User: The target is the homeodomain-only protein from Aphidinae: MDFSNKAANNNIPLSDEVLEVLESQFNKVKTLHSTDLEIIAAELGVRDNDVKMWYTNRLAAWRRSQGLSDCFGQL

The starting binder is this antibody Fv: VH: QVQLVQSGAEVKKPGASVKVSCKAFGYTFTDNVMHWVRQAPGQGLEWVGWIDPKKGYTRYAQKFQGRVTMTRDTSISTAYMELSRLRSDDTAVYYCARMKMGYGPELDSWGQGTMVTVSS VL: DIQMTQSPSSVSASVGDRVTIACQASQYIRSFLNWYQQRPGKAPQLLIYAAKNLASGVPSRFSGSGSGTDFTLTINSLQPEDFATYYCQQALLPPFTFGGGTKLEIK

Backbone model:
Amino acid sequence: MDFSNKAANNNIPLSDEVLEVLESQFNKVKTLHSTDLEIIAAELGVRDNDVKMWYTNRLAAWRRSQGLSDCFGQL
Amino acid sequence: QVQLVQSGAEVKKPGASVKVSCKAFGYTFTDNVMHWVRQAPGQGLEWVGWIDPKKGYTRYAQKFQGRVTMTRDTSISTAYMELSRLRSDDTAVYYCARMKMGYGPELDSWGQGTMVTVSS
Amino acid sequence: DIQMTQSPSSVSASVGDRVTIACQASQYIRSFLNWYQQRPGKAPQLLIYAAKNLASGVPSRFSGSGSGTDFTLTINSLQPEDFATYYCQQALLPPFTFGGGTKLEIK
Repeated sequence: MDFSNKAANNNIPLSDEVLEVLESQFNKVKTLHSTDLEIIAAELGVRDNDVKMWYTNRLAAWRRSQGLSDCFGQL
Repeated sequence: QVQLVQSGAEVKKPGASVKVSCKAFGYTFTDNVMHWVRQAPGQGLEWVGWIDPKKGYTRYAQKFQGRVTMTRDTSISTAYMELSRLRSDDTAVYYCARMKMGYGPELDSWGQGTMVTVSS
Repeated sequence: DIQMTQSPSSVSASVGDRVTIACQASQYIRSFLNWYQQRPGKAPQLLIYAAKNLASGVPSRFSGSGSGTDFTLTINSLQPEDFATYYCQQALLPPFTFGGGTKLEIK
């Protein structure tokens, strides 16, 4: 796993197996609505707030990497 | 300490509906997704669907889509499964099962089962 | 849908034997695989979750292994109370399908 996924999971009680599934969902679709996250949590058997917090952190990490790419790409 | 208590056996005619209840004890009902699984006599286990009692979200196996409805009443910690347009091959024991938090649907507490018999 | 194939469909063994039950998924399910024991006339009970973790209260003679598509339940030193049917279930994607079951008969 890259550092972005580890940073997204800071102090969130999610197993590596669950994190791999969440990362796969994020890589397919960067935008997941609250309802989507709640259904994902229900099917994975994890708390919806843990998934929402992970998603918030993961999206922020992706935007930081995108912003660094955008800064360099503006050249 | 977790206990799921289901409603009693039902005998139905083809074309009727049945509604099975599952009352939860020993935990906060809205903290866990509830699954329904059935087992025809002498056969294996078949997943029917799940309900999230907090928000009322549901997911059904495709073969039951349009015939099954899962609901809950959070004030009495009770989940329901209703199956309509019953056929003889719906004869089965219907189980509710609680999903433990953690690793996908690990069904760690099961009701005693409700026998539904569909015969003419 | 993910099909779950169990083998054997039945097995006879003696008390003290080691028994191995196989479960194969039709597609990759990582380690999202549960095992259940169902004694005659009773509801199923969780034995193993996430392929290899013992559920609470399950004796250490039970173990699970595998990942991906191929999984194994092993019972070491078989006891009379282990007479039951065993089911695997994939836990990755709905519908959360079960294997066909393995009936364990004690000689």

Where do they meet?

Model: At an acidic, mostly helical site spanning target Glu17 to Val21 and Thr35 to Asp48. All structures and outcomes here come from computation, not experiment. HC and LC mark the antibody's heavy and light chains, each numbered sequentially.

HC Trp50 and Tyr57 cover target Ile39 and hydrogen bond to Glu43 and Glu38, respectively. HC Lys54, Lys55 and Arg59 form salt bridges with target Asp48, Glu38 and Glu43, while the third HC loop runs along target Leu44 and Gly45. The first LC loop faces target Glu17, Glu20 and Val21.

User: What does LC phenylalanine 32 to aspartate do?

Model: Computed binding goes down sharply. LC Phe32 rests against target Glu17 and Val21, whereas the mutant cannot be placed reliably. Aspartate probably suffers from bringing negative charge to a glutamate and a nonpolar surface.

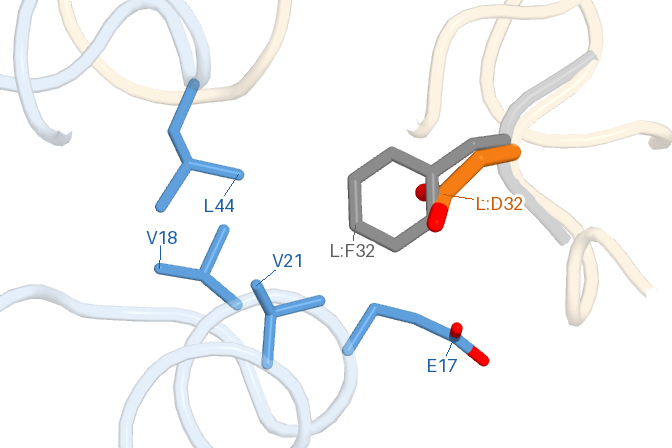
LC phenylalanine 32 to aspartate is overlaid on the earlier pose, with the old side chain gray, the new one orange, and target Glu17, Val18, Val21 and Leu44 blue. The close-ups each come from a single predicted structure, whose polar contacts are dashed; a bond that most other predictions lack is treated as absent in the text.

User: And LC arginine 30 to tyrosine?

Model: Predicted binding is weaker. LC Arg30 pairs with target Glu20 and touches Val21. Tyrosine cannot keep that salt bridge, which may matter, though its own contacts are uncertain.

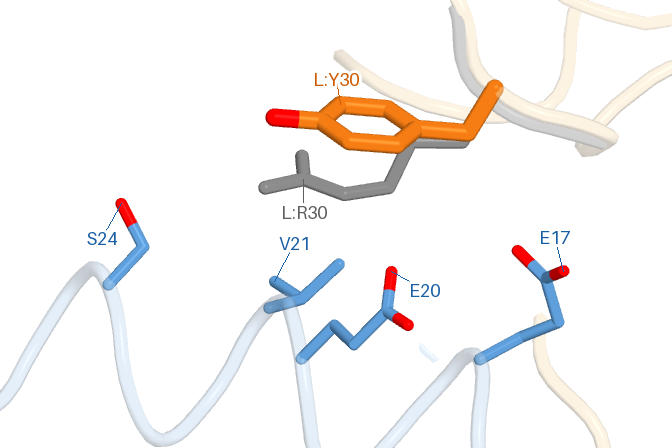
LC arginine 30 to tyrosine is overlaid near target Glu17, Glu20 and Val21.

User: What about HC arginine 59 to tyrosine, HC methionine 99 to serine and LC phenylalanine 96 to asparagine?

Model: The combination is predicted to destabilize the complex greatly. Beforehand, HC Arg59 pairs with target Glu43, LC Phe96 grazes that glutamate, and HC Met99 lies against target Gly45. No dependable arrangement emerges afterward; lost charge and lost bulk could both contribute.

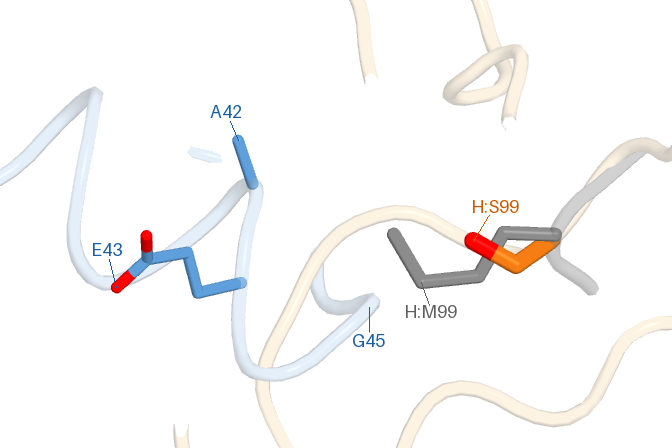
HC methionine 99 to serine is overlaid near target Ala42, Glu43 and Gly45.

User: How about HC lysine 54 to glutamate, HC tyrosine 103 to threonine and LC phenylalanine 32 to tyrosine?

Model: Predicted binding is much reduced, and the geometry is unresolved. Reversing HC Lys54's charge may repel target Asp48. The other replacements alter the rings touching target Ser15, Glu17 and Val21, so the cause is not isolated.

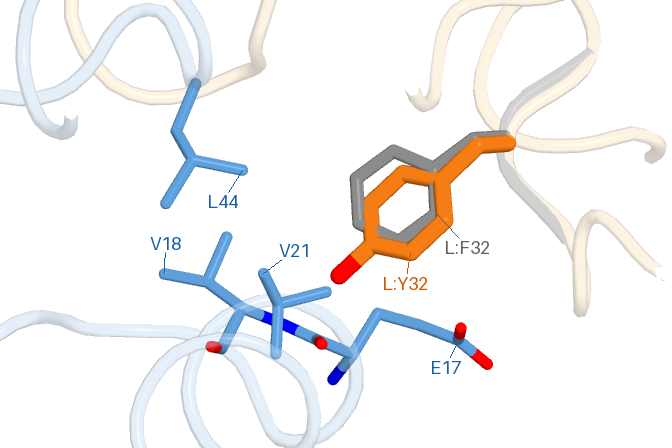
LC phenylalanine 32 to tyrosine is overlaid near target Glu17, Val18, Val21 and Leu44.

User: What happens with LC phenylalanine 32 to leucine?

Model: Computed binding goes up, and this mutant becomes the current lead. LC Leu32 stays nonpolar and keeps target Glu17 but loses Val21. Elsewhere, HC Asp52 gains contact with target Ala42, and LC Phe96 with target Glu43, so the antibody may settle a little differently.

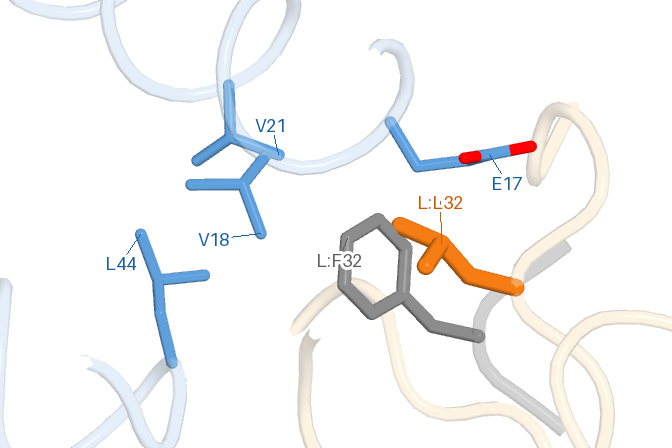
LC phenylalanine 32 to leucine appears with target Glu17, Val18, Val21 and Leu44.

User: And HC glycine 104 to glutamate, HC proline 105 to tyrosine and LC phenylalanine 96 to histidine?

Model: Predicted binding is far weaker. In the current lead, HC Gly104 and Pro105 skim target Leu44, and LC Phe96 leans on target Glu43. The new contacts are uncertain, but larger side chains may crowd the HC loop, and glutamate adds acid near an acidic surface.

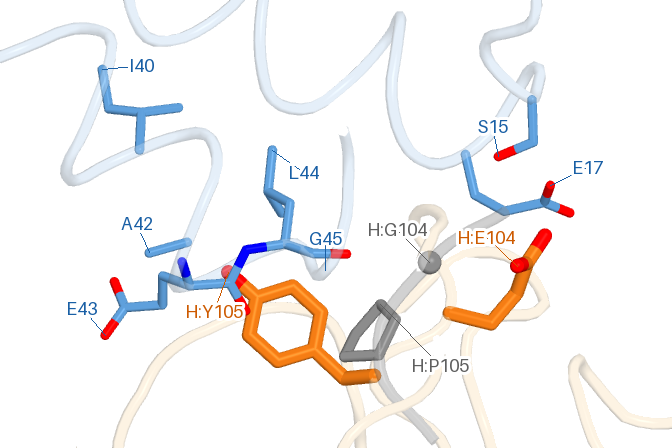
HC glycine 104 to glutamate and proline 105 to tyrosine are overlaid near target Glu43, Leu44 and Gly45.

User: What does HC glycine 102 to aspartate do?

Model: Predicted binding is reduced. The backbone hydrogen bond to target Gly45 survives, and HC Arg59 gains packing against target Glu43, while HC Met101 leaves target Val46 and Arg47. A side chain here may disturb a loop shape that glycine permits.

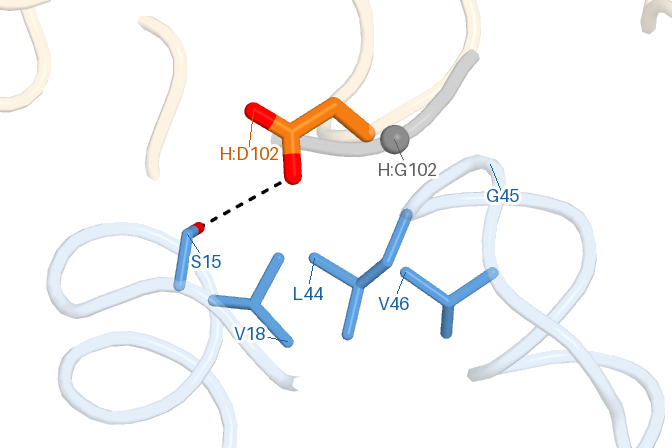
HC glycine 102 to aspartate appears in the new pose with target Leu44, Gly45 and Val46.

User: What about HC aspartate 52 to asparagine, methionine 99 to asparagine and glycine 102 to isoleucine?

Model: Computed binding goes down steeply, with no trustworthy placement. In the current lead, HC Asp52 touches target Ala42, HC Met99 covers target Glu43 and Gly45, and HC Gly102 bonds to that glycine's backbone. Lost methionine packing and a stiffer loop are plausible causes that cannot be separated.

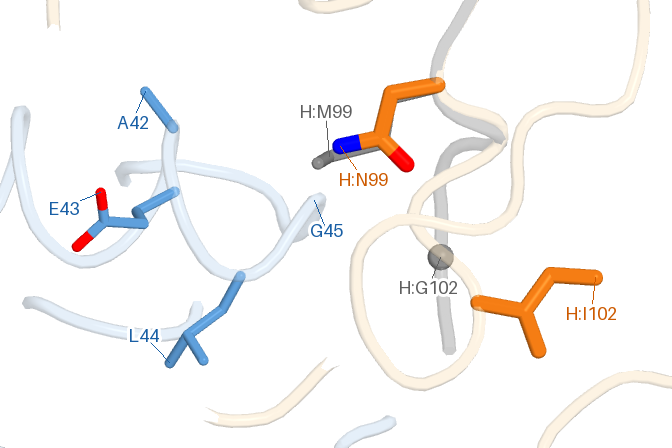
HC glycine 102 to isoleucine and methionine 99 to asparagine are overlaid near target Ala42 through Gly45.

User: And HC arginine 59 to tyrosine alone?

Model: It is predicted to destabilize the complex severely. Neutral tyrosine cannot reproduce the salt bridge to target Glu43, and the mutant has no clear docking position. That charge pair therefore seems important, and its loss could account for the earlier combination containing this replacement.

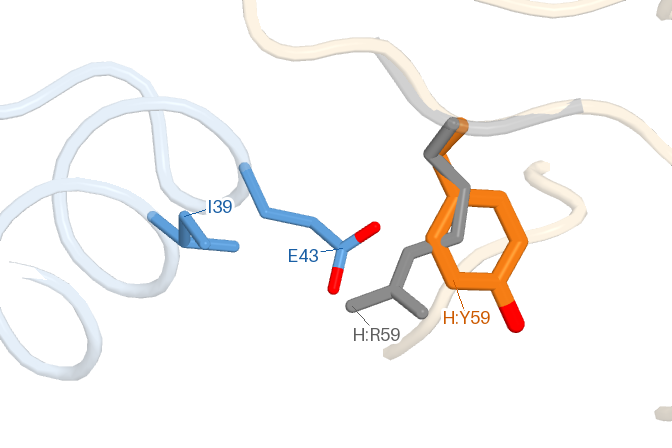
HC arginine 59 to tyrosine is overlaid near target Ile39 and Glu43.

User: How about HC lysine 55 to valine, HC arginine 59 to asparagine and LC leucine 32 to proline?

Model: Predicted binding is much weaker. The HC replacements remove the positive partners of target Glu38 and Glu43, while proline may distort the LC loop touching target Glu17. Without a reliable structure, these explanations remain inferences.

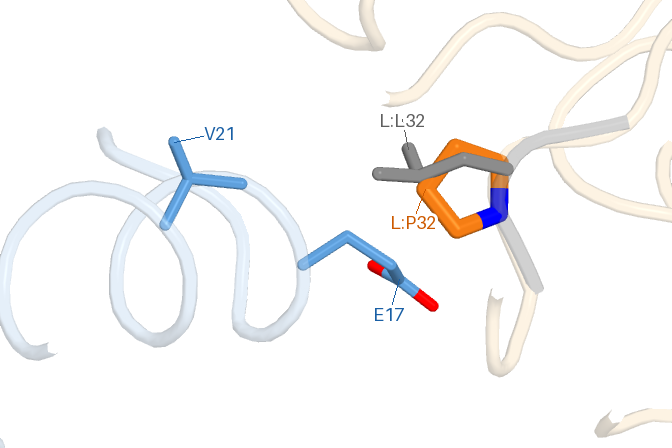
LC leucine 32 to proline is overlaid near target Glu17 and Val21.

User: What comes of HC tyrosine 57 to serine, HC glycine 102 to serine and LC leucine 32 to phenylalanine?

Model: Computed binding goes down a long way, leaving the new contacts unknown. Serine probably cannot match HC Tyr57, which hydrogen bonds to target Glu38 and covers Ile39. The other replacements affect positions facing target Gly45 and Glu17, so none can be blamed alone.

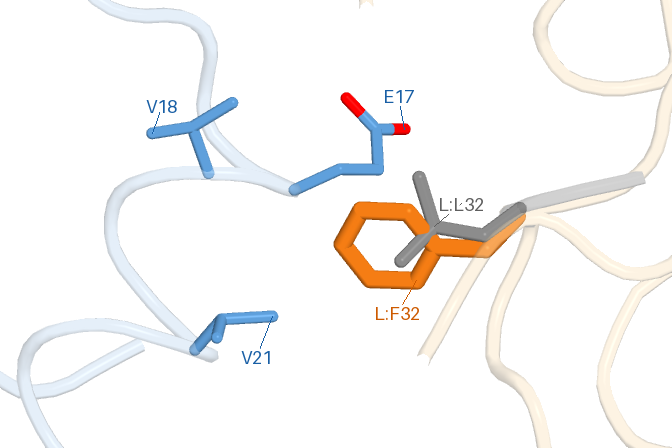
LC leucine 32 to phenylalanine is overlaid near target Glu17, Val18 and Val21.

User: And LC arginine 30 to serine, leucine 33 to phenylalanine and phenylalanine 96 to arginine?

Model: Predicted binding is improved, and all three enter the current lead. LC Ser30 trades the salt bridge with target Glu20 for a hydrogen bond, and LC Tyr28 also bonds there. LC Arg96 replaces ring packing on target Glu43 with a hydrogen bond to its backbone. LC position 33 makes no lasting contact either way.

HC Tyr103 and Gly104 gain backbone bonds to target Gly45, although HC Asp52 loses target Ala42 and HC Met101 loses target Val46 and Arg47. The added hydrogen bonding may outweigh those losses, but the credit belongs to the set.

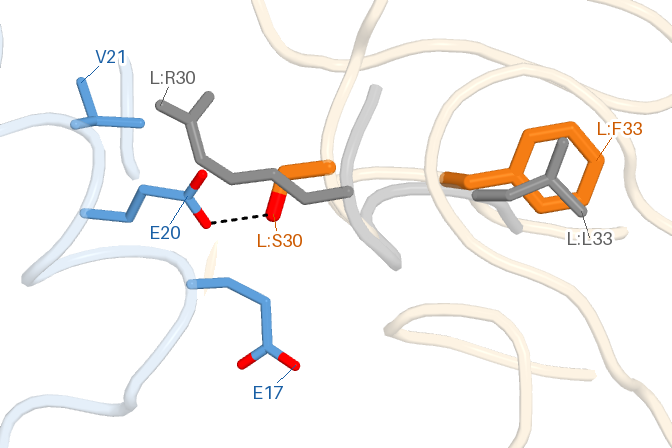
LC arginine 30 to serine and leucine 33 to phenylalanine appear with target Glu17, Glu20 and Val21.

User: What does HC methionine 101 to glycine do?

Model: Predicted binding is greatly reduced. Methionine lies against target Gly45, which glycine hardly reaches. HC Tyr103 also loses its backbone bond there, and HC Lys55 its packing on target Glu38. The methionine may both cover the target and brace its own loop.

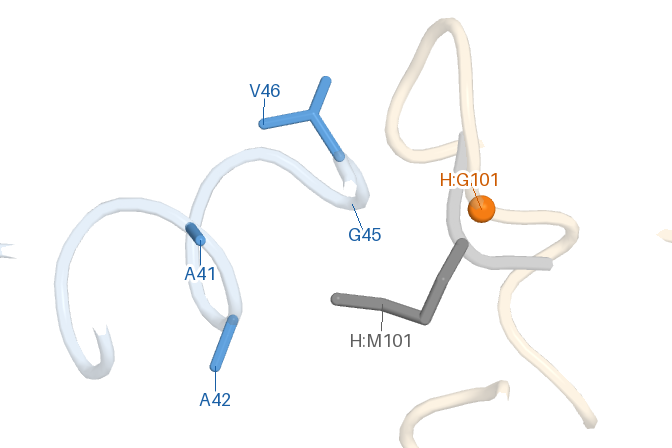
HC methionine 101 to glycine appears with target Ala41, Ala42, Gly45 and Val46.

User: What about HC aspartate 52 to leucine, HC glutamate 106 to glutamine and LC leucine 32 to phenylalanine?

Model: Together they are predicted to stabilize the complex, making this the current lead. Where LC Leu32 touches target Glu17, phenylalanine also reaches Val18, Val21 and Leu44. HC Met101 gains target Ala42, while LC Ser30 loses its bond to target Glu20 and HC Lys55 its packing on target Glu38.

Neither replaced HC position contacts the target steadily, before or after, but removing their negative charges may ease repulsion. Since leucine wins earlier at LC 32, the ring's value may depend on its surroundings; it is not isolated here.

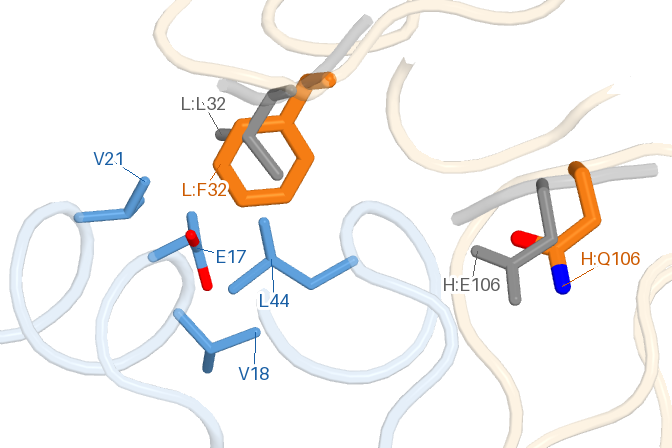
LC leucine 32 to phenylalanine and HC glutamate 106 to glutamine appear with target Glu17, Val18, Val21 and Leu44.

User: And LC tyrosine 28 to valine?

Model: Predicted binding is essentially unchanged, and the current lead keeps tyrosine. Valine gives up the packing and hydrogen bond with target Glu20. LC Ser30 now touches target Glu17 and LC Ser31 hydrogen bonds to it, perhaps compensating.

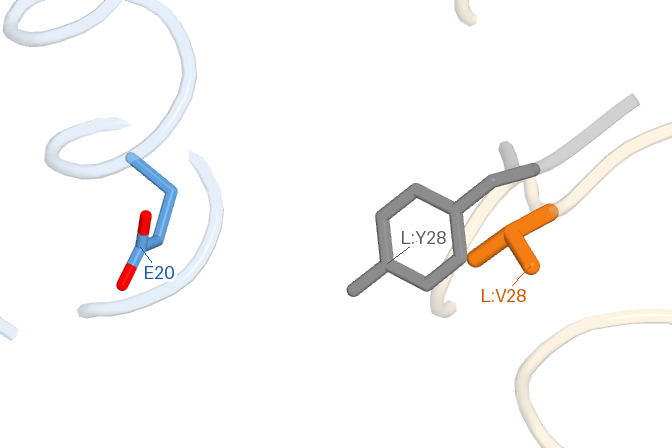
LC tyrosine 28 to valine appears with target Glu20.

User: How does HC glycine 102 to leucine fare?

Model: Computed binding goes down. Leucine keeps the backbone bond to target Gly45, but HC Tyr103 loses its own, and HC Met99 and Met101 leave target Ala42. HC Met101 gains target Val46, and salt bridges form from HC Lys54 to target Asp48 and LC Arg96 to target Glu43, apparently without making up the difference. As with aspartate, the loop seems to fit better with glycine.

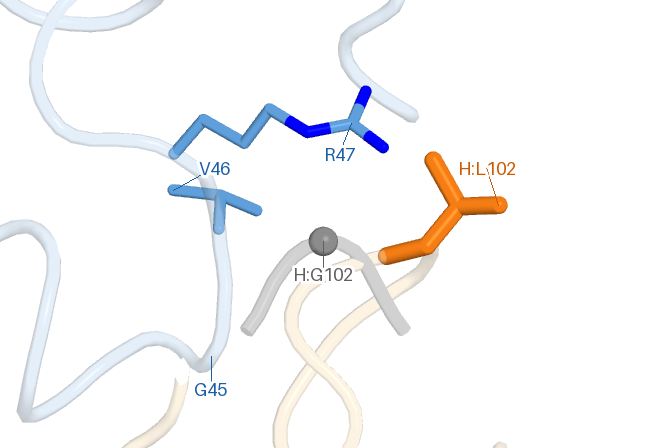
HC glycine 102 to leucine appears with target Gly45, Val46 and Arg47.

User: Which design is best overall?

Model: The current lead, carrying HC Leu52 and Gln106 with LC Ser30, Phe33 and Arg96, and with LC Phe32 restored. Its predicted binding is far stronger than the starting antibody's, though the modelled interface is only moderately certain.

Its sequence is: VH: QVQLVQSGAEVKKPGASVKVSCKAFGYTFTDNVMHWVRQAPGQGLEWVGWILPKKGYTRYAQKFQGRVTMTRDTSISTAYMELSRLRSDDTAVYYCARMKMGYGPQLDSWGQGTMVTVSS VL: DIQMTQSPSSVSASVGDRVTIACQASQYISSFFNWYQQRPGKAPQLLIYAAKNLASGVPSRFSGSGSGTDFTLTINSLQPEDFATYYCQQALLPPRTFGGGTKLEIK

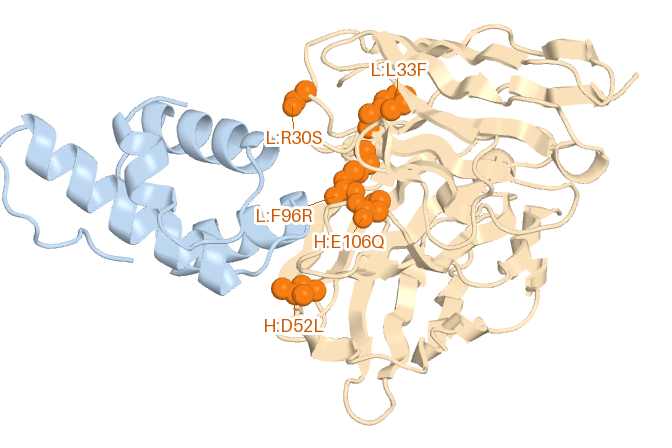
The whole complex shows the target in pale blue and the antibody in pale orange, with side chains that differ from the start as orange spheres.

User: What does this target want from a binder?

Model: The predictions favor positive partners for its glutamates, most clearly HC Arg59 at target Glu43. They also favor a loop whose backbone bonds to target Gly45, with a substantial side chain such as methionine at HC 101 and glycine at HC 102. LC 32 suits a nonpolar residue, leucine or phenylalanine depending on context, while LC 28 tolerates losing its ring.

Aromatic HC Trp50 and Tyr57 over target Ile39, HC Lys55 at target Glu38 and LC Arg96 at the backbone of target Glu43 also carry the modelled interface, though none is tested alone. The predictions argue against adding acidic residues at the interface, removing HC Arg59's charge, stripping HC Met101's side chain or giving HC Gly102 one.